# Substitutions in a minibinder for an McjB C-terminal domain protein

The target is the microcin J25-processing protein McjB C-terminal domain-containing protein from Bacillales.

Target sequence: MLRKIKNLLAMNNRMKLYLLEALLYLGWARILKARQFAKVAPTLGIEREETSHEHHETTERTLGYVSRSVRTMAKHTPWESKCMVMAMAAMKMLERRGIESTLYLGTAKDHTGKMIAHAWLRSGPYYITGYEEMNKFITVNTFANKLSVRGEASKMRQTS

Starting binder sequence: MFPPPDSFEGYFERAARVIQREIDSDPDLSRRARSPADYREAAAEVFRRLRREGRLSAFDLAA

Predicted structure:
């Protein structure tokens, strides 16, 4: 739990709300990740597809808030919040805001020859989580979270 | 310790075994895949080969 009062006082209110949401989705993702693949696969999107790399100026700020909130909160959760959990949480936060994303799963070998894995998330031209190490891994699968596939045909109605 | 087969850890272990089997079956790849960097190149070639052959279903999450 983030409990540094000094940091909270320095943050704007929108960022505080994103941090709370990130905490909840990190917990949700940790629980879901521990369950069977059959229950996880539908939440990831269309297997072996990728979403557009097209830039959308209207989403840029939101992508920044999601990325920062998830990466910051993952350091402070009482449970382990590794790359897969972070990517799943960020994906859901973007989905709630009508923003598509692509989850990447990758594998590599460490210096002892042991197989290691990584997961990272992209939306448009921006990488949201897991990008610091992604170049060490070979991508073995992708999941495109395309909003129209979720049975919700209406776009999120914006109220200003 | 082996992770459960229906977990993400089990998925990655299965994906790794598929890649290693393909490397082991090819003497040239087997000779080249001796370091992490060389493994990455060999694994990338395996993935491209499997894509050309239409055998990527081995990497399906529920495969």
């Amino acid at each position: 739990m983030l409990r540094k009062i000094k940091n909270l006082l320095a943050m704007n209110n929108r960022m505080k709300l994103y941090l709370l949401e990130a905490l909840l989705y990190l917990g949700w993702a940790r629980i879901l990740k521990a369950r069977q693949f059959a229950k996880v696969a539908p939440t990831l999107g269309i297997e072996r597809e990728e979403t557009s790399h097209e830039h959308h100026e209207t989403t840029e700020r939101t992508l920044g808030y999601v990325s920062r909130s998830v990466r910051t909160m993952a350091k402070h959760t009482p449970w382990e919040s590794k790359c897969m959990v972070m990517a799943m949480a960020a994906m859901k936060m973007l989905e709630r805001r009508g923003i598509e994303s692509t989850l990447y799963l990758g594998t590599a070998k460490d210096h002892t020859g042991k197989m290691i894995a990584h997961a990272w998330l992209r939306s448009g031209p921006y990488y949201i989580t897991g990008y610091e190490e992604m170049n060490k891994f070979i991508t073995v699968n992708t999941f495109a979270n395309k909003l129209s596939v979720r049975g919700e045909a209406s776009k999120m109605r914006q109220t200003s | 310790m082996f992770p459960p087969p229906d977990s993400f850890e089990g998925y990655f272990e299965r994906a790794a075994r598929v890649i290693q089997r393909e490397i082991d079956s090819d003497p040239d790849l087997s000779r080249r895949a001796r370091s992490p960097a060389d493994y990455r190149e060999a694994a990338a070639e395996v993935f491209r080969r499997l894509r050309r052959e239409g055998r990527l279903s081995a990497f399906d999450l529920a495969a």

Every structure and binding outcome described here is a computed prediction, and none has been measured.

## Variant 1: F8L+Y39K

In the starting binder, the first incumbent, F8 in helix 1 packs against target K33, F37 and M84. Binder Y39, in helix 3, rests on target A108, K109 and M115.

Predicted affinity is far lower, and the starting design stays. The variant has no reliable docked position, so new contacts cannot be assigned. Removing an aromatic ring from each of two patches may cost too much packing, though either substitution could be responsible.

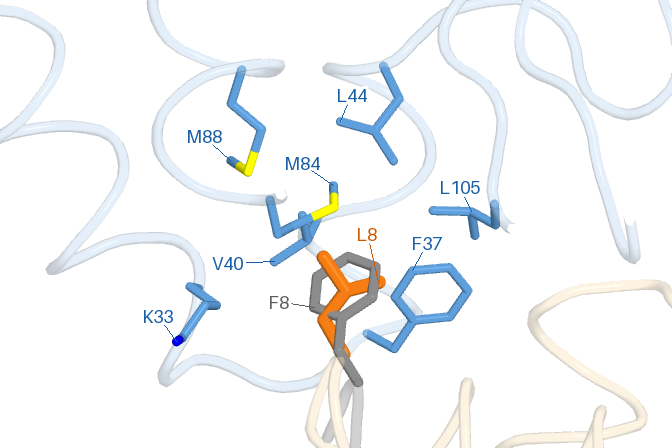
F8L with the old side chain in gray, the new one in orange and target residues, including K33, F37 and M84, in blue. These views use one predicted model apiece and draw its polar contacts as dashes; a bond that most other predictions lack is treated as absent in the text.

## Variant 2: A15M+Y39W

Binder A15, in helix 1, has no consistent partner, while Y39 lies on target A108, K109 and M115.

The variant is inferior by the score and is dropped. M15 reaches target V140, and W39 adds T107 to the tyrosine's partners, but binder F12 loses target L105. Methionine may crowd the neighboring phenylalanine, though the contacts do not settle the cause.

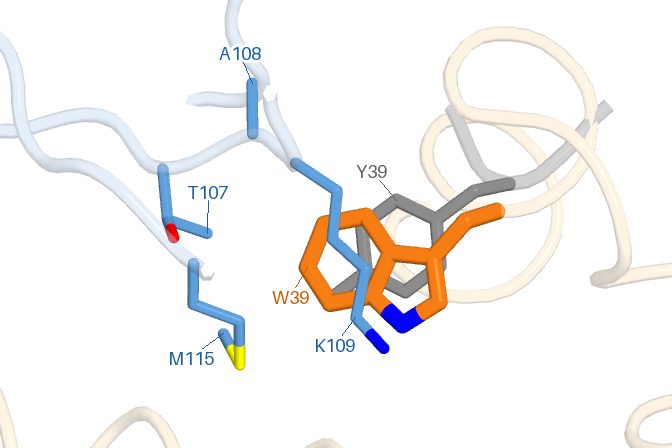
Y39W beside target T107, A108, K109 and M115.

## Variant 3: F12Q+Y39W

Y39W returns, paired with a substitution at binder F12, which packs from helix 1 onto target strand residues L105 and A117.

Predicted affinity is higher, and both substitutions enter the incumbent. Q12 keeps A117 and hydrogen-bonds to the backbone of target G106 and H118, while W39 again gains T107. Binder Y11 also bonds to target N141, as in variant 2. Glutamine's amide plausibly satisfies backbone groups that a phenyl ring cannot, but neither substitution is tested alone.

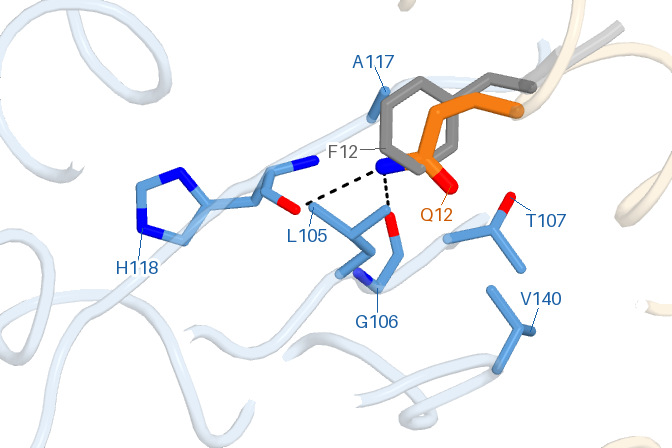
F12Q among target L105, G106, A117 and H118.

## Variant 4: F8Y

Binder F8 now touches target L105 as well as K33, F37 and M84.

Predicted affinity is essentially unchanged, so the incumbent stands. Y8 keeps all of these partners except L105, and binder Q12 loses its bonds to the target backbone. The retained ring probably preserves the main packing, but the contacts do not explain why the losses cost so little.

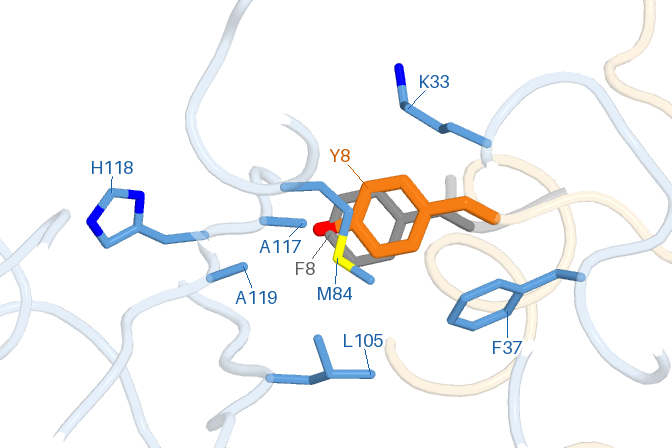
F8Y with target K33, F37, M84 and L105.

## Variant 5: S7V+A43V

Binder S7, in the loop before helix 1, only grazes target F37. Binder A43, in helix 3, sits against target I138.

By the score this pair is greatly inferior, and it is discarded. No dependable binding arrangement emerges. Valine might remove serine's ability to cap the start of helix 1, or its branched side chain might fit poorly in helix 3 against I138.

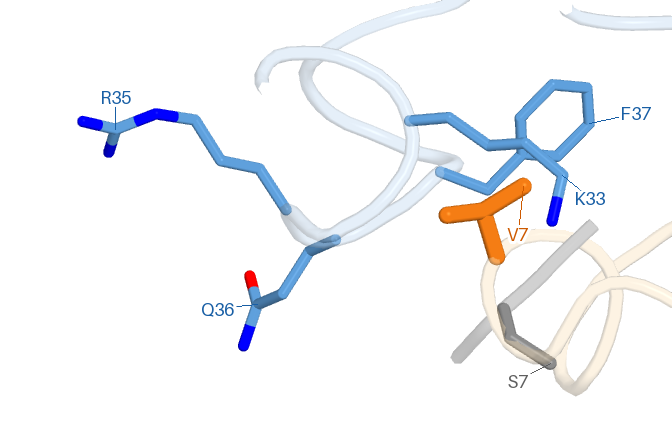
S7V near target K33, Q36 and F37, with the variant superposed on the earlier design.

## Variant 6: Y11F+A43S

Binder Y11, in helix 1, packs on target F37 and L105 and hydrogen-bonds to N141. Binder A43 contacts target I138.

The incumbent holds, as predicted affinity is lower. F11 packs on all of the tyrosine's partners but cannot make its hydrogen bond, and binder Q12 loses its bond to target H118. S43 still meets I138. Both the missing hydroxyl and a polar serine against a hydrophobic side chain could contribute.

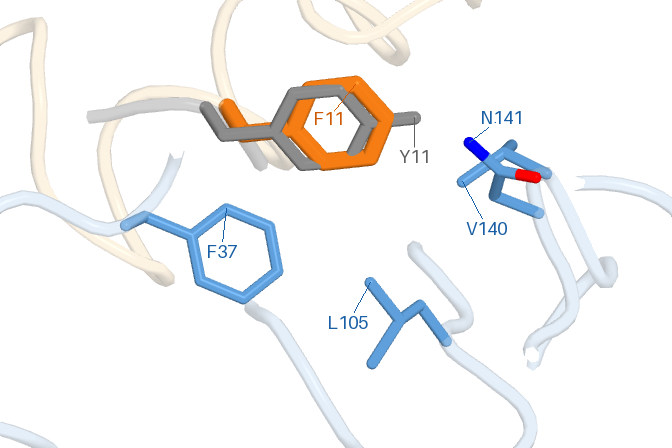
Y11F with target F37, L105, V140 and N141.

## Variant 7: E9D+I19M

Both positions lie in binder helix 1. E9 forms a salt bridge with target K33, and I19 brushes target T107, I138 and V140.

The score rates the variant level with the incumbent, which is retained. D9 keeps the salt bridge, and M19 only skims V140. Binder D6 trades its contacts with target Q36 for a backbone bond to A38. Either acid seems able to reach K33, and position 19 appears peripheral.

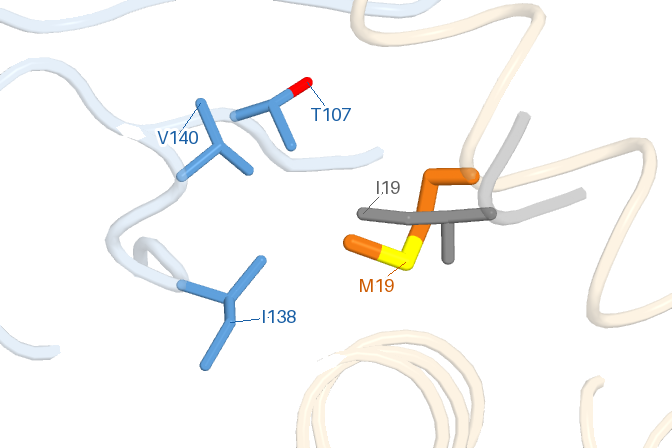
I19M near target T107, I138 and V140.

## Variant 8: Q12W

Binder Q12 bonds to the backbone of target G106 and H118 and packs on A117.

With tryptophan, predicted affinity is lower, and Q12 stays. W12 packs on target L105, G106 and A117 without those hydrogen bonds. Further along helix 1, binder A15, A16 and Q20 lose packing on target V140, T107 and M115, respectively. The bulky ring probably holds the helix away from the strands.

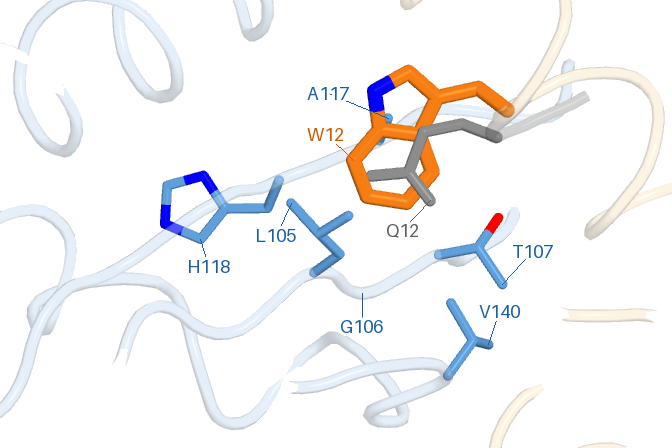
Q12W among target L105, G106, A117 and H118.

## Variant 9: L56Q+L61F

In the binder's C-terminal loop, L56 makes a backbone hydrogen bond to target R48. Binder L61 packs on target F37, A41, P42, E47 and F143, and its backbone bonds to E47.

This combination is inferior by the score and is set aside. Q56 touches R48 without the hydrogen bond. F61 keeps the bond to E47 and gains A38, but stops packing on P42, E47 and F143. The rigid ring may fit less well than leucine, although Q56 could share the blame.

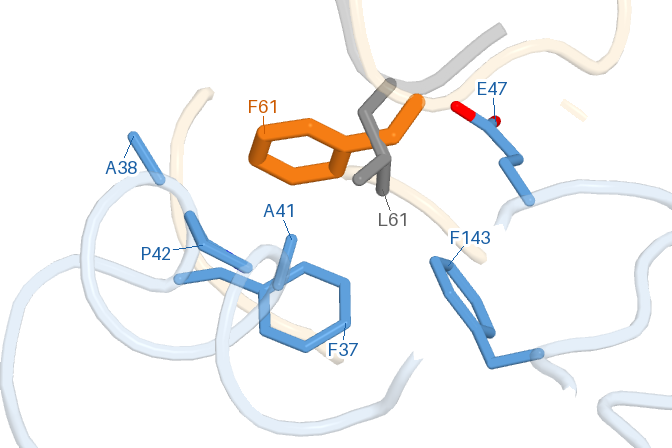
L61F with target F37, A38, A41, P42, E47 and F143.

## Variant 10: F47A

Binder F47 projects from helix 3 onto target V140.

Predicted affinity is higher, making this the incumbent. A47 makes only glancing contact with target I138 and T139, and the binder shifts on the target. Binder F8 gives up target L105 for V40 and M88, while binder Y11 gains packing on target N141. The ring at 47 may have been obstructing a better overall fit, despite making a contact of its own.

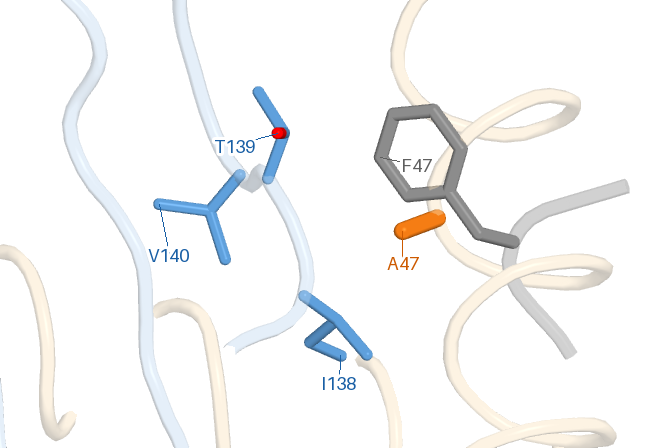
F47A beside target I138, T139 and V140.

## Variant 11: Y11F

Y11F now comes alone. In the shifted incumbent, binder Y11 packs on target F37, L105 and N141 and hydrogen-bonds to N141.

The result is far inferior by the score, so tyrosine remains. F11 holds on to target F37 only. Since the hydroxyl is the sole difference, its bond to N141 likely positions the ring for the remaining packing. This also suggests that Y11F contributed to the loss in variant 6.

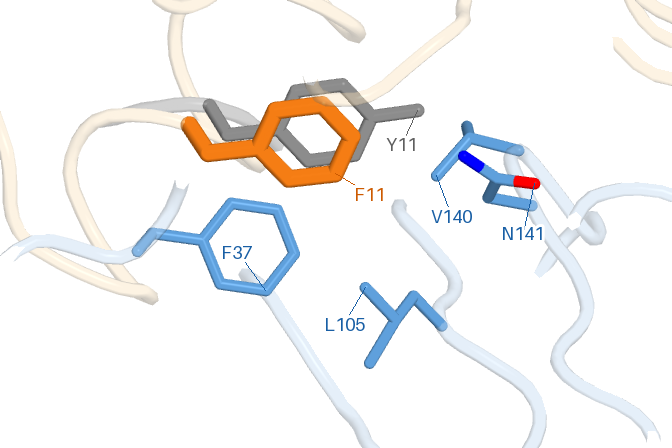
Y11F alongside target F37, L105, V140 and N141.

## Variant 12: M1N+A16L

Binder M1, at the N-terminus, lightly touches target K114. Binder A16, in helix 1, packs on target T107 and M115.

The pair is superior by the score, and both substitutions are carried forward. N1 has no lasting contact, and L16 keeps alanine's partners. Binder E13 now reaches target M115, and binder W39 reaches target I138. Leucine plausibly fills the space over T107 and M115 more fully, though its effect is not separated from that of M1N.

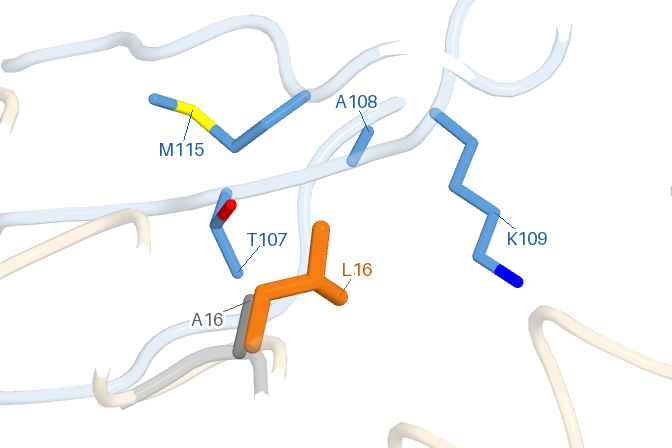
A16L with target T107, A108, K109 and M115.

## Variant 13: Q12D

Binder Q12 still bonds to the backbone of target G106 and H118 and rests on A117.

Aspartate gives a much lower predicted affinity and is rejected. The binder docks differently, leaving D12 in faint contact with target R68. Aspartate is shorter than glutamine and its charged side chain cannot donate hydrogen bonds, so burying it against the target backbone is probably costly.

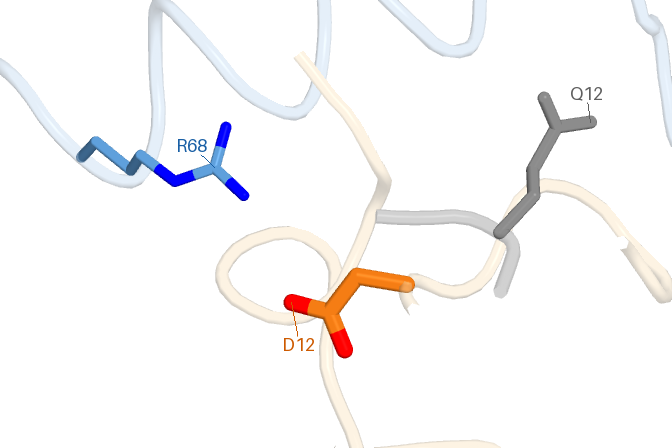
Q12D and target R68, with the two binders superposed.

## Variant 14: S7Y+F8L

Binder S7 grazes target F37, and binder F8 packs among target K33, F37, V40 and M84.

Predicted affinity is again far lower, and the incumbent is kept. Neither new residue finds a stable partner, and binder D6 loses target Q36 and F37. Both variants containing F8L fare very badly while F8Y is tolerated, suggesting a need for an aromatic ring. However, F8L is never isolated, and both variants that replace S7 also fare very badly.

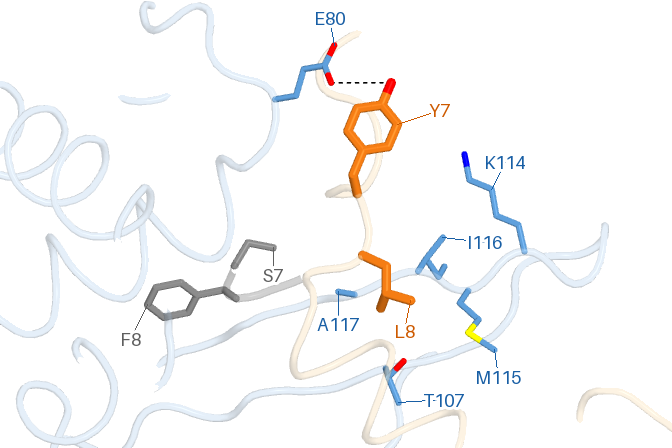
S7Y+F8L on superposed binders, with target residues including E80, T107, M115 and A117.

## Variant 15: R51E+A62L

Binder R51, in helix 3, packs on target T139 and V140 and bonds to the T139 backbone, while its own backbone bonds to target R48. Binder A62, near the C-terminus, brushes target A38.

The score marks this variant as far inferior, and neither substitution is kept. L62 gains packing on target F37 and A38, but E51 retains only a weak touch on R48. Losing arginine's reach and hydrogen-bond donors is the likelier cause, and nearby R48 offers glutamate no salt bridge in the model.

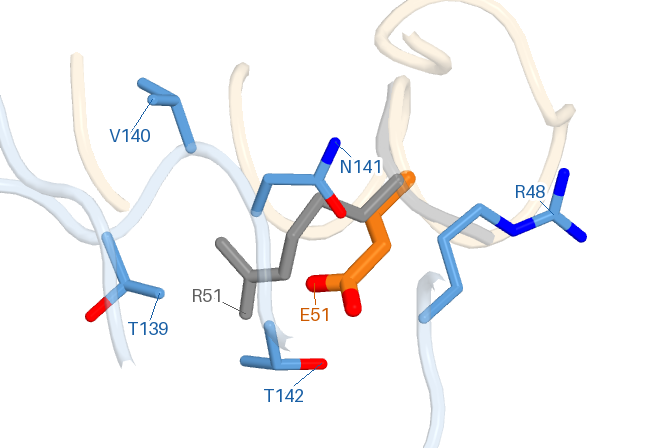
R51E with target R48, T139, V140 and N141.

## Variant 16: G54Y+A58K

In the binder's C-terminal loop, G54 makes marginal contact with target R48. Binder A58 packs on target F37 and bonds through its backbone to target E47.

Predicted affinity is lower, leaving the incumbent in place. Y54 packs on and bonds to R48, and K58 adds a salt bridge with E47, but binder L56 loses its backbone bond to target N141. The loop may depend on glycine's flexibility, or exposed polar contacts may be worth less than the bond they replace.

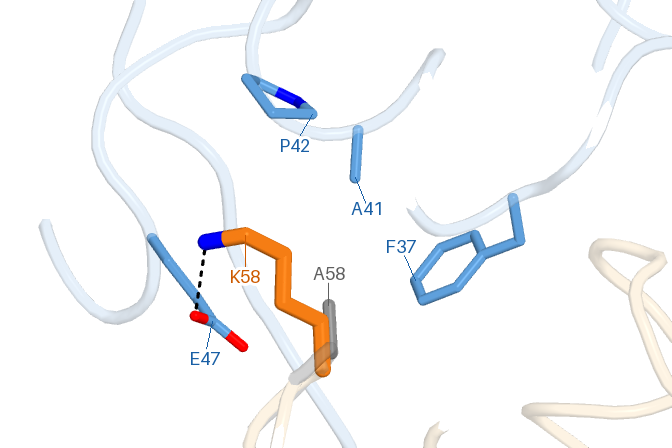
A58K with target F37, A41, P42 and E47.

## Variant 17: A43K

Binder A43 rests on target I138.

Lysine is inferior by the score, so alanine stays. K43 still touches I138, but binder W39 loses target K109 and I138, and binder Q20 loses its bond to target K109. A long, charged side chain probably crowds this site. The serine and valine variants also lose ground, although each carries another substitution.

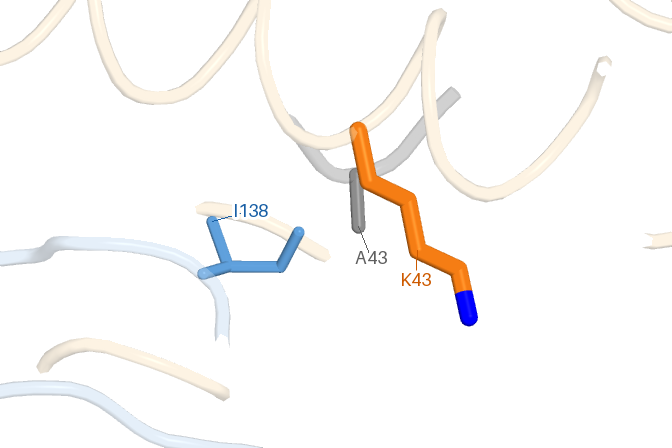
A43K beside target I138.

## The resulting design

The best design carries M1N, F12Q, A16L, Y39W and F47A. Its predicted affinity is far higher than that of the starting binder, and its interface is modelled with confidence.

Final binder sequence: NFPPPDSFEGYQERALRVIQREIDSDPDLSRRARSPADWREAAAEVARRLRREGRLSAFDLAA

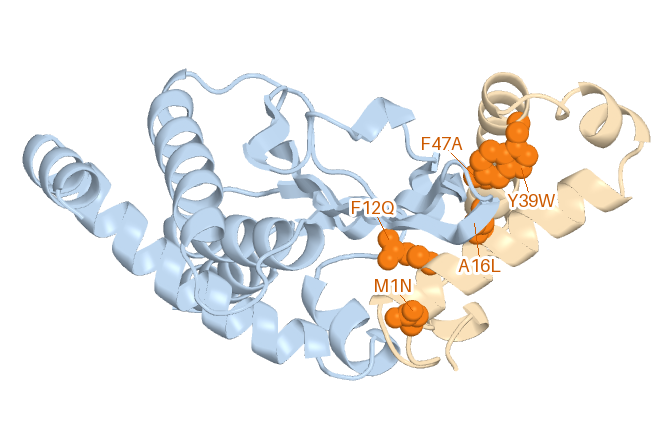
The final complex, with the target in pale blue, the binder in pale orange and the substituted side chains as orange spheres.

## What the predictions favor against this target

Along binder helix 1, the predictions favor an aromatic ring at 8 against target K33, F37, V40 and M84, and either acid at 9 for K33. Position 11 calls for tyrosine, whose hydroxyl bonds to target N141. At 12, neutral glutamine suits the backbone of target G106 and H118 better than bulky tryptophan or charged aspartate. Leucine at 16 fits over target T107 and M115, though its support comes from a paired substitution.

In helix 3, the best design places tryptophan at 39 against target K109 and I138, likewise never tested alone. The predictions favor alanine at 43 and 47, near target I138, and probably arginine at 51 for target T139 and V140. The binder's loops add backbone hydrogen bonds, from D6 to target F37, L56 to target N141 and A58 to target E47.

The predictions disfavor removing the hydroxyl at 11, burying an acid at 12 and crowding positions 43 or 47. Paired substitutions also advise caution in replacing S7, losing the ring at 8, reversing the charge at 51 or adding bulk to the C-terminal loop. Extra contacts alone do not ensure higher predicted affinity, and a smaller side chain can help when it lets the rest of the binder settle.